Biochemist: The target is the stress response translation initiation inhibitor YciH: MNHRLVYSTDHGDERRREGASAALETEARPSPDGIVRVSREKTGRRGKTVTVVRGLGGNLASIAADLRKRCGTGGTAKDGVIEIQGDHADRVVARLQEQGHQVKRSGG

The starting nanobody, numbered sequentially along its chain, is: QVQLVESGGRLVQTGGSLRLSCAASGDTSSIGRFGWFRQAPGKEREFVAAIPRKLDVRYYADSVAGRFTISRDNAKNTVALQMNSLKPEDTAIYYCAAWGAGASDDEDGYWGQGTQVTVSS

A model of the two together, with the target as the first chain:
């Protein structure tokens, strides 16, 4: 690897790309700081609200099923991420904390 | 009112293995999660591993994933950290920690006094 290209090209961009790579690897597996993160997000052009859980370890399909039942709605577990239809972030946080996970709300 | 006592820290060679143990006493029924943290000289305490009491799931820092294994024995209220393929960078005081169910802040946990692990070249 050319040493000059690594340091001389868009220093911030290389650091951002390296950080993004580390973040992507973290998103594909349980959080490396032990914190499960729950956020409220909008999907598609219609802006439907979903509750997203990232960094969770264990059997995601089983946990997603429990969350779907507790929230009375649909959801998926895919690529290390659980999505629950609707705005259920507080209930999801509480349920995961009750199960013993360290959980925090993140981004919007 | 949970008391945690770590044991098993010692000097080992690079590439060696070591098992740490942590015994909890007091109001142990309130514990929802166990964890291990470590602090090297001049550095901030950092997360190593965690295990919820009621679930078979384990969390690991990137620096130890694949080399360390956290486990628990709920009947004995103990948690262990099996440390394989040890590196000099693993040298630190290792702390056992416990939190009640629903605790979200690390500062609300109970902490042991620590056990020294030293990995020589």
């Amino acid at each position: 690897m050319n040493h000059r290209l690594v340091y001389s090209t868009d220093h911030g961009d290389e650091r951002r790309r390296e950080g993004a790579s580390a973040a992507l690897e973290t998103e594909a597996r349980p959080s490396p700081d032990g914190i499960v993160r729950v956020s409220r997000e909008k999907t598609g052009r219609r802006g439907k609200t979903v509750t997203v859980v990232r960094g969770l370890g264990g059997n995601l399909a089983s946990i997603a099923a429990d969350l779907r039942k507790r929230c009375g709605t649909g959801g998926t577990a895919k690529d290390g991420v659980i999505e629950i239809q609707g705005d259920h972030a507080d209930r999801v946080v509480a349920r995961l904390q009750e199960q013993g996970h360290q959980v925090k709300r993140s981004g919007g | 009112q949970v008391q945690l006592v770590e044991s098993g820290g010692r000097l080992v060679q690079t590439g060696g293995s070591l098992r740490l143990s942590c015994a909890a006493s007091g109001d142990t029924s309130s514990i929802g999660r166990f964890g291990w943290f470590r602090q090297a000289p001049g550095k901030e305490r950092e997360f190593v591993a965690a295990i919820p009491r009621k679930l078979d799931v384990r969390y690991y820092a990137d620096s130890v994933a694949g080399r360390f294994t956290i486990s628990r024995d709920n009947a004995k209220n103990t948690v262990a950290l099996q440390m394989n393929s040890l590196k000099p960078e693993d040298t630190a005081i290792y702390y056992c920690a416990a939190w009640g169910a629903g605790a979200s802040d690390d500062e609300d946990g109970y902490w042991g006094q620590g056990t020294q692990v030293t990995v020589s070249s």

Structural biologist: All structures and binding changes here are computational predictions, not laboratory measurements.

Biochemist: Does S to G at position 30 make a better or a worse binder?

Structural biologist: A worse one, as predicted. The binder's S30, in CDR1, has no consistent target contact, yet with glycine the complex cannot be modelled reliably. Contacts don't explain this; perhaps glycine loosens the loop.

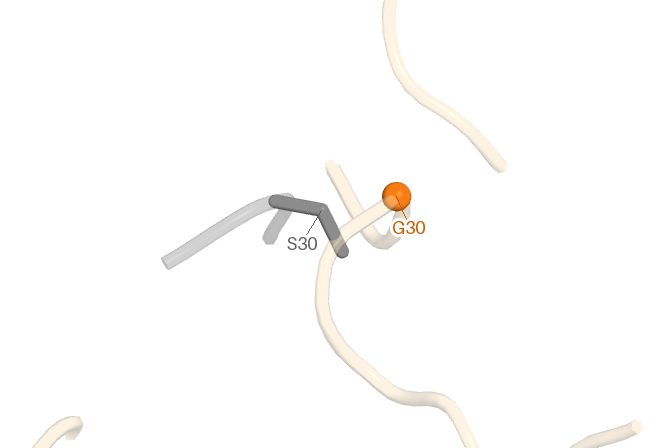
S to G at position 30, with no target residue near enough to draw; close-ups show old side chains gray, new ones orange and target residues blue. Throughout, dashed lines are the polar contacts of just the one model drawn; the text follows the consensus of the predictions, so the two can differ.

Biochemist: Is R to S at position 33 favourable?

Structural biologist: No, it is predicted to be strongly unfavourable. R33, also in CDR1, rests against the target's Q102, and the serine variant has no dependable placement. Serine probably lacks the reach.

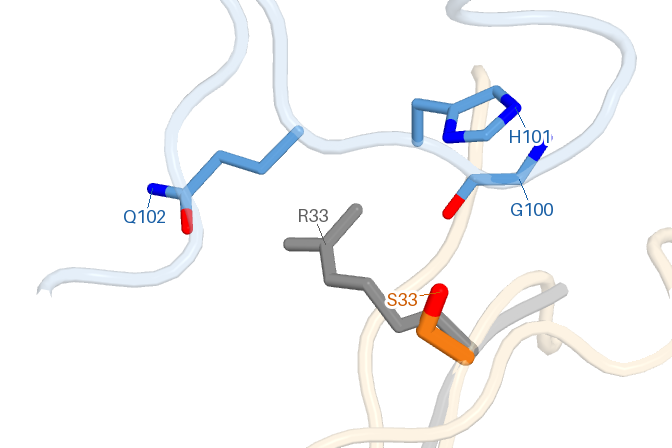
R to S at position 33, overlaid on the earlier pose, with target G100, H101 and Q102.

Biochemist: Is S to H at position 104 a downgrade from the current lead?

Structural biologist: Yes, a large predicted downgrade. The backbone of S104, in CDR3, hydrogen-bonds to the target's Q102. With histidine the docking becomes uncertain, possibly because a ring crowds a spot where the main chain approaches closely.

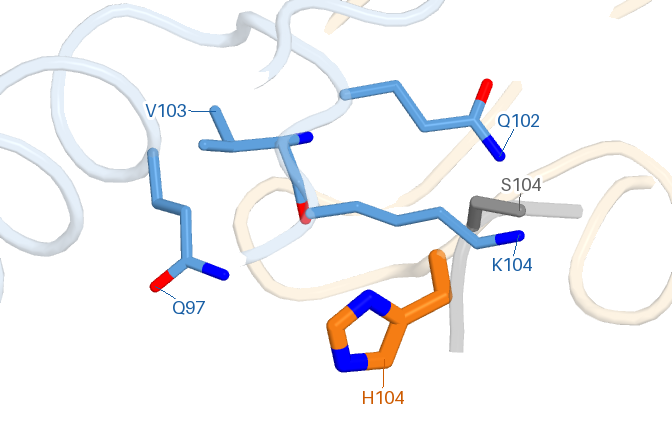
S to H at position 104, with target Q97, Q102, V103 and K104.

Biochemist: Should I expect V to P at position 57 to boost binding?

Structural biologist: No, expect a steep decline. The binder's V57, in CDR2, lies against the target's G57 and G58. Proline yields no trustworthy complex; its ring may bend the loop away from that glycine pair.

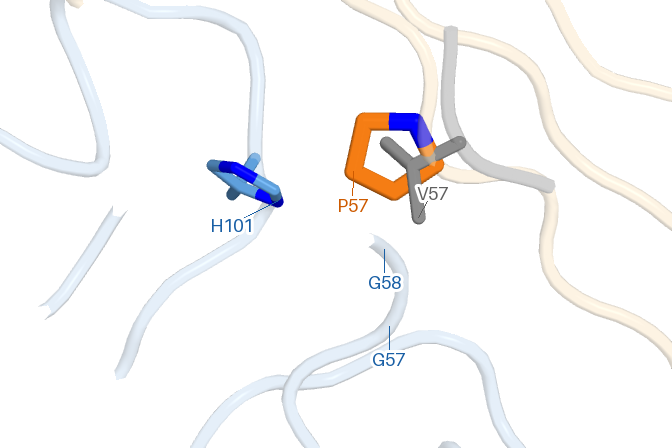
V to P at position 57, overlaid on the earlier pose, with target G57, G58 and H101.

Biochemist: Is the binder better or worse with S to Y at position 104?

Structural biologist: Much worse in the prediction. Serine allows the backbone bond to the target's Q102, while tyrosine leaves the binding mode unresolved. As with histidine, bulk is the likely problem.

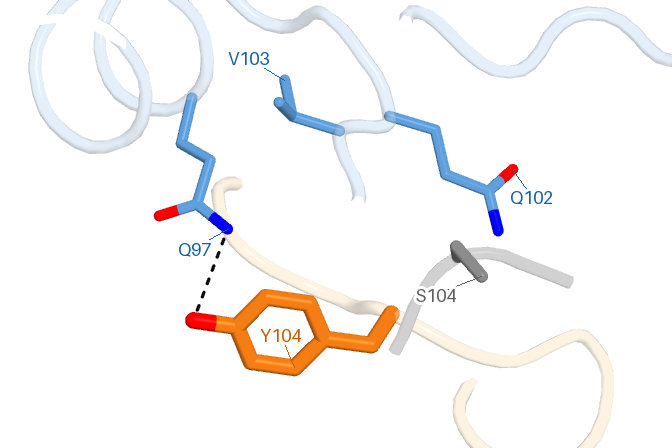
S to Y at position 104, with target Q97, Q102 and V103.

Biochemist: Would V to I at position 57 be a favourable change?

Structural biologist: No, the computed effect is very unfavourable. Isoleucine adds just one carbon, yet valine's contact with target G57 and G58 gives way to an uncertain arrangement. Glycines expose their backbone, and the fit against it may leave little spare room.

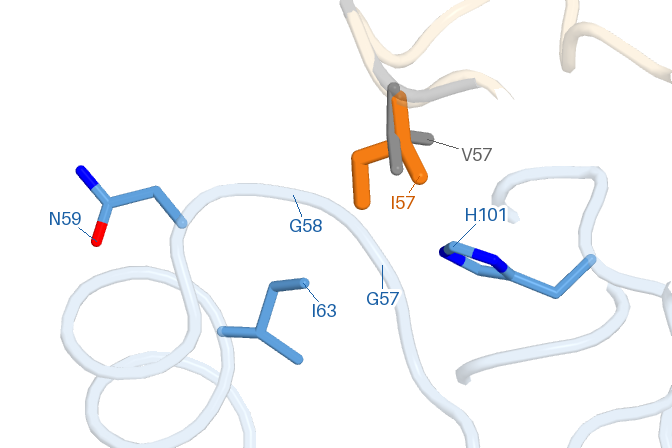
V to I at position 57, overlaid on the earlier pose, with target G57, G58, N59, I63 and H101.

Biochemist: Should S to T at position 104 count as a downgrade?

Structural biologist: No, it is a predicted upgrade and becomes the current lead. The backbone bond to target Q102 disappears and threonine only grazes target Q97, but the binder's neighbouring D105 now meets the target's K104. Threonine stays small, and its branching may favour a useful CDR3 shape.

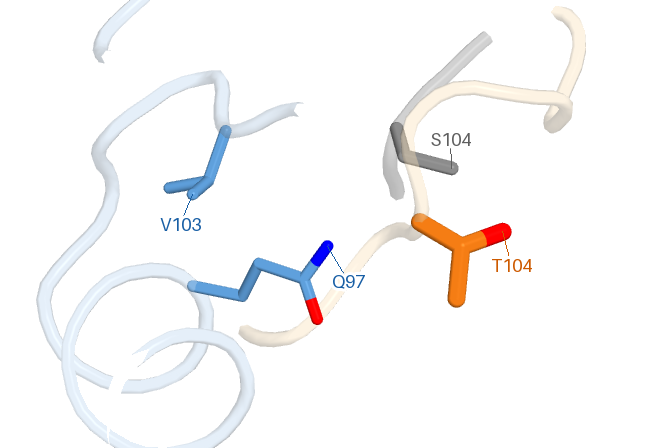
S to T at position 104, with target Q97 and V103.

Biochemist: With T104 carried forward, is a boost likely from R to K at position 33?

Structural biologist: No, a sharp drop is expected. In this lead, R33 contacts target G100 and Q102 and hydrogen-bonds to the backbone of H101. Lysine keeps the charge but gives no reliable complex, suggesting that arginine's length and flat, hydrogen-bonding tip matter.

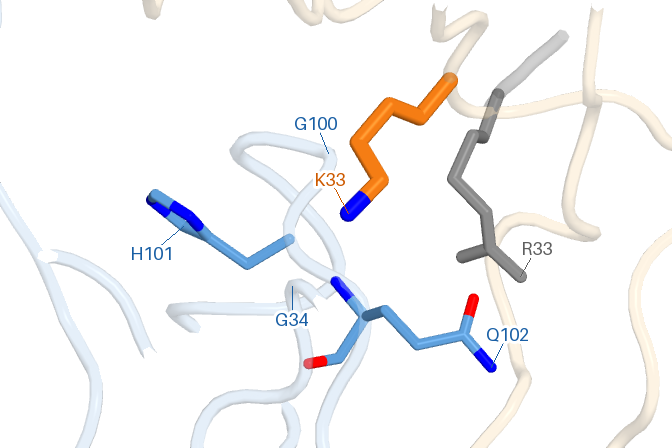
R to K at position 33, with target G34, G100, H101 and Q102.

Biochemist: Does R to L at position 33 give a better or a worse binder?

Structural biologist: A far worse one, by prediction, with no settled position on the target. Leucine offers a greasy surface but cannot donate arginine's hydrogen bond to the backbone of target H101, which plausibly contributes.

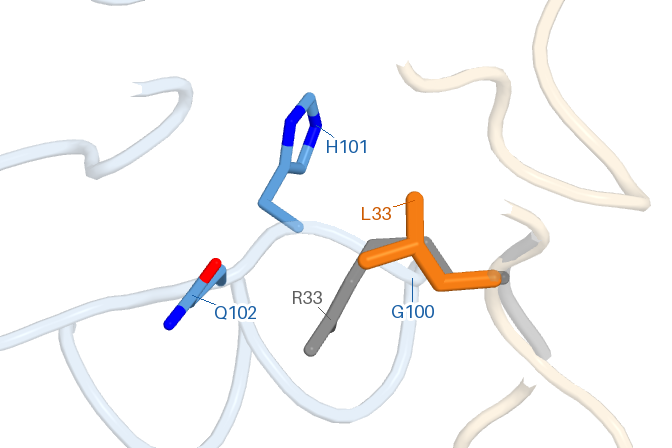
R to L at position 33, overlaid on the earlier pose, with target G100, H101 and Q102.

Biochemist: Is Y to F at position 59 favourable for binding?

Structural biologist: No, it is modelled as highly unfavourable. Y59, in CDR2, nestles among target P30, G34, V36 and G57, hydrogen-bonding to H101 and the G57 backbone. Phenylalanine removes only the hydroxyl, yet the docking becomes doubtful, so that group probably helps anchor the ring.

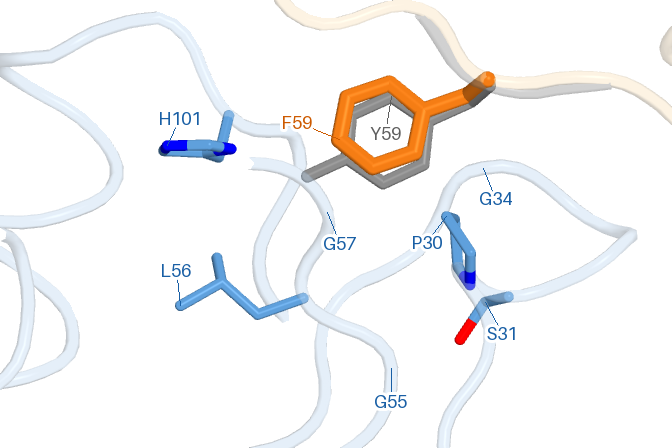
Y to F at position 59, overlaid on the earlier pose, with target P30, S31, G34, G55, L56, G57 and H101.

Biochemist: Is V to I at position 57 a downgrade now that the lead carries T104?

Structural biologist: Yes, again a major predicted downgrade. Valine still sits against target G57 and G58, and isoleucine again has no convincing placement. The CDR3 substitution apparently does nothing to relax this fit.

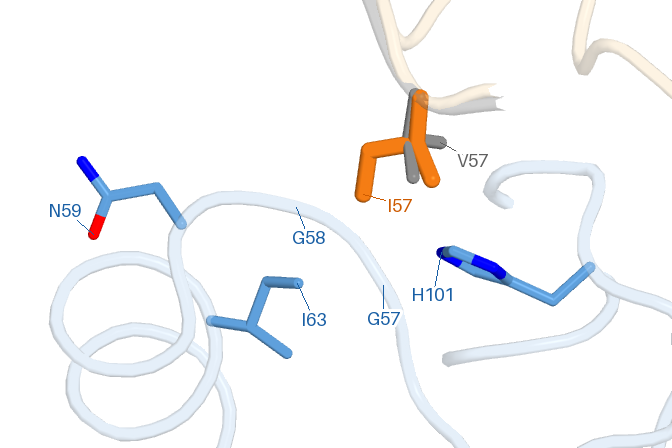
V to I at position 57 in the T104 design, overlaid on the earlier pose, with target G57, G58, N59, I63 and H101.

Biochemist: Should G to A at position 32 boost binding?

Structural biologist: Yes, a large boost is predicted, making this the current lead. Both residues only brush target G100. Elsewhere, the binder's T104 gains a backbone bond to target Q102, while its G102 loses a backbone bond to target Q97 and its D105 leaves target K104. These trades don't clearly explain the gain. Replacing flexible glycine may steady CDR1 beside R33.

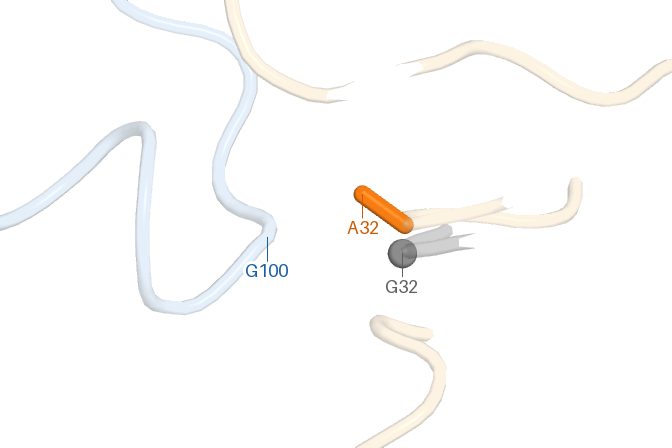
G to A at position 32, with target G100.

Biochemist: With A32 and T104 in place, does P to D at position 52 make the binder better or worse?

Structural biologist: Much worse, according to the prediction. P52, in CDR2, presses against target G100, and aspartate leaves the complex poorly defined. Burying a negative charge against that backbone is probably costly.

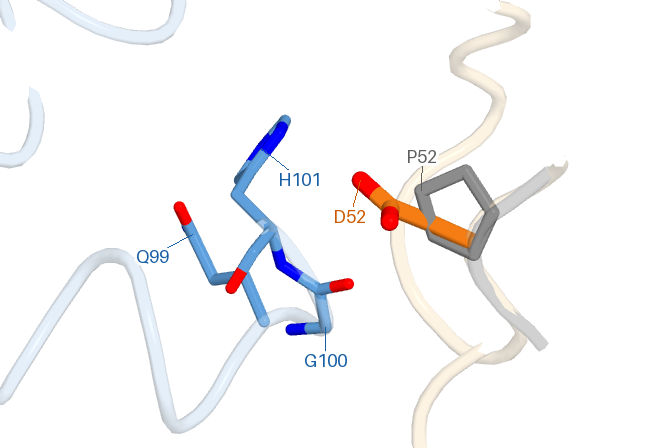
P to D at position 52, overlaid on the earlier pose, with target Q99, G100 and H101.

Biochemist: Is P to L at position 52 a favourable substitution?

Structural biologist: Yes, it is predicted to be favourable, and it joins the current lead. Leucine keeps the contact with target G100 and extends to H101, which the binder's L55 no longer touches. The binder's R33 also gains a hydrogen bond to the target's G100 backbone. A longer nonpolar side chain seems to fill this space better.

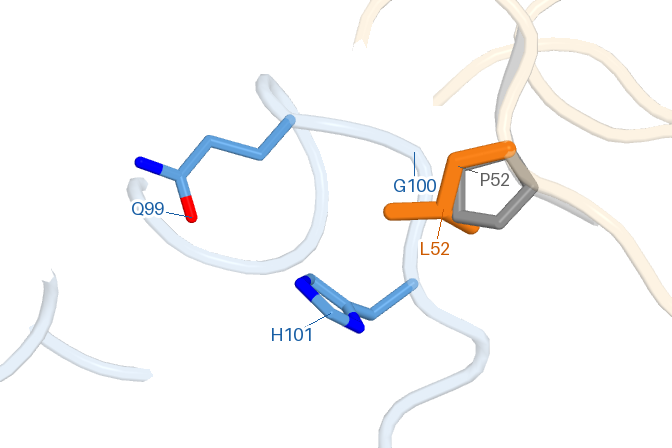
P to L at position 52, with target Q99, G100 and H101.

Biochemist: Is G to Y at position 102 a downgrade?

Structural biologist: No, it is essentially a lateral move in the prediction, so the lead keeps glycine. The binder's G102, in CDR3, skims the target's Q97, and tyrosine leans on it more fully. Added contact with an exposed polar side chain may simply be worth little.

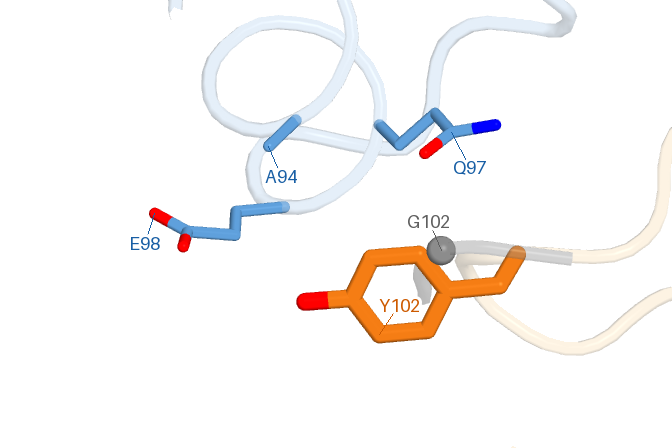
G to Y at position 102, with target A94, Q97 and E98.

Biochemist: Can I expect a boost from A to S at position 32?

Structural biologist: No, expect about the same binding, and alanine stays. Serine makes the same glancing contact with target G100. That fits the idea that a small side chain here restrains the loop, with or without a hydroxyl.

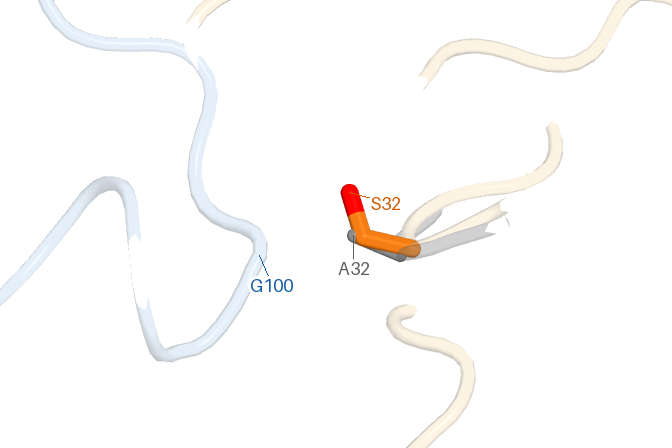
A to S at position 32, with target G100.

Biochemist: Do we get a better or a worse binder from V to K at position 57?

Structural biologist: A far worse predicted binder. Where valine covers target G57 and G58, lysine reaches P30 and L56 and hydrogen-bonds to the L56 and G57 backbone. Meanwhile, the binder's Y59 loses both its contact and its hydrogen bond with target G57. The new bonds appear to come at the expense of a more valuable anchor.

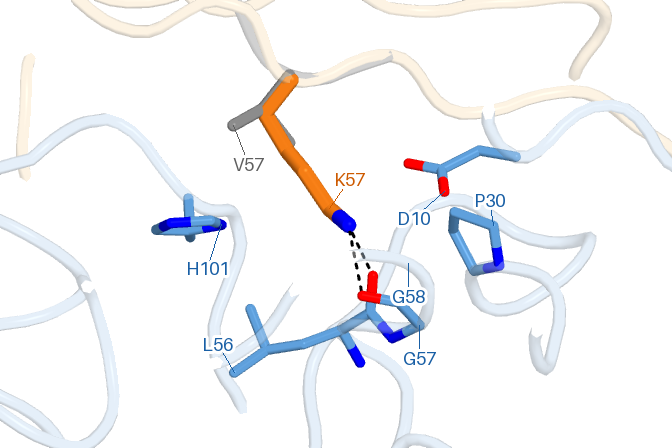
V to K at position 57, the old binder overlaid on the new pose, with target D10, P30, L56, G57, G58 and H101.

Biochemist: Would L to H at position 52 be favourable?

Structural biologist: No, it is computed to be strongly unfavourable. Leucine fits against target G100 and H101, whereas histidine gives no dependable docking. Together with aspartate, this suggests that the site prefers nonpolar, aliphatic side chains.

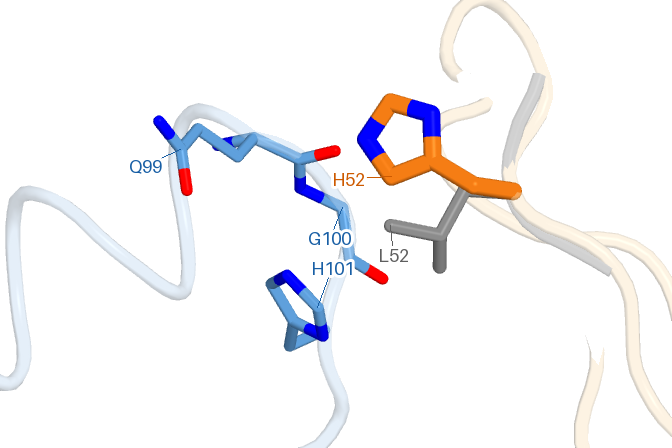
L to H at position 52, overlaid on the earlier pose, with target Q99, G100 and H101.

Biochemist: Should I consider R to H at position 33 a downgrade?

Structural biologist: Yes, a severe one in the prediction. Arginine bonds to the target's G100 backbone and lies along Q102; with histidine the placement is uncertain. Histidine can form hydrogen bonds but is probably too short for that role.

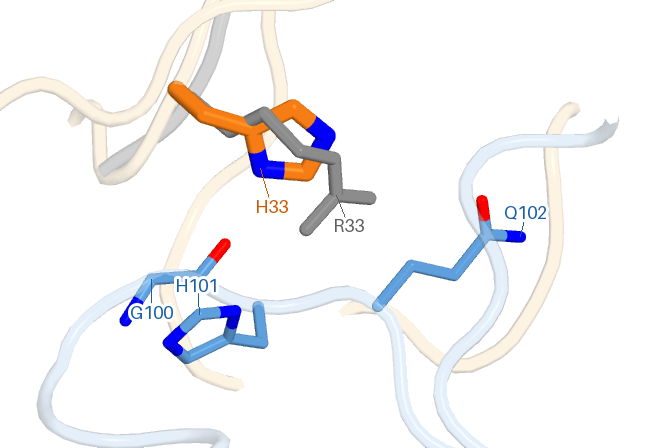
R to H at position 33, overlaid on the earlier pose, with target G100, H101 and Q102.

Biochemist: Which design is best overall?

Structural biologist: The one combining G to A at position 32, P to L at position 52 and S to T at position 104. It has a confidently modelled interface and is predicted to bind far better than the start.

Its sequence is: QVQLVESGGRLVQTGGSLRLSCAASGDTSSIARFGWFRQAPGKEREFVAAILRKLDVRYYADSVAGRFTISRDNAKNTVALQMNSLKPEDTAIYYCAAWGAGATDDEDGYWGQGTQVTVSS

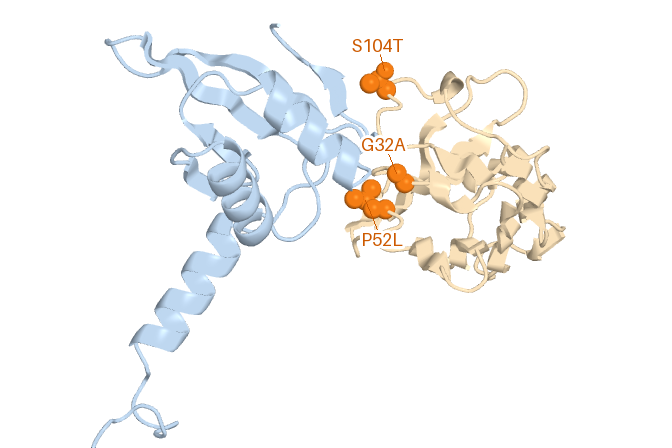
The final complex, with the target pale blue, the binder pale orange and side chains that differ from the start as orange spheres.

Biochemist: What does this target want from a binder?

Structural biologist: The predictions favour a close fit to its loops, where much of the available surface is backbone. Around target G100 to Q102, they favour arginine at binder position 33 for reach and hydrogen bonding, and nonpolar leucine at 52. Around target G57, they favour compact valine at 57 and tyrosine, hydroxyl included, at 59. Small residues suit the supporting positions: alanine or serine at 32, threonine at 104.

The binder's F47 and D62 against the target's P32 loop, L55 against target Q99, and D106 bonding to target Q102 complete the modelled interface, though no variant tests them.

The predictions argue against glycine at 30 or 32, aspartate or histidine at 52, and aromatic rings at 104. They also warn against assuming that conservative substitutions are safe: lysine at 33, isoleucine at 57 and phenylalanine at 59 all carry large predicted costs.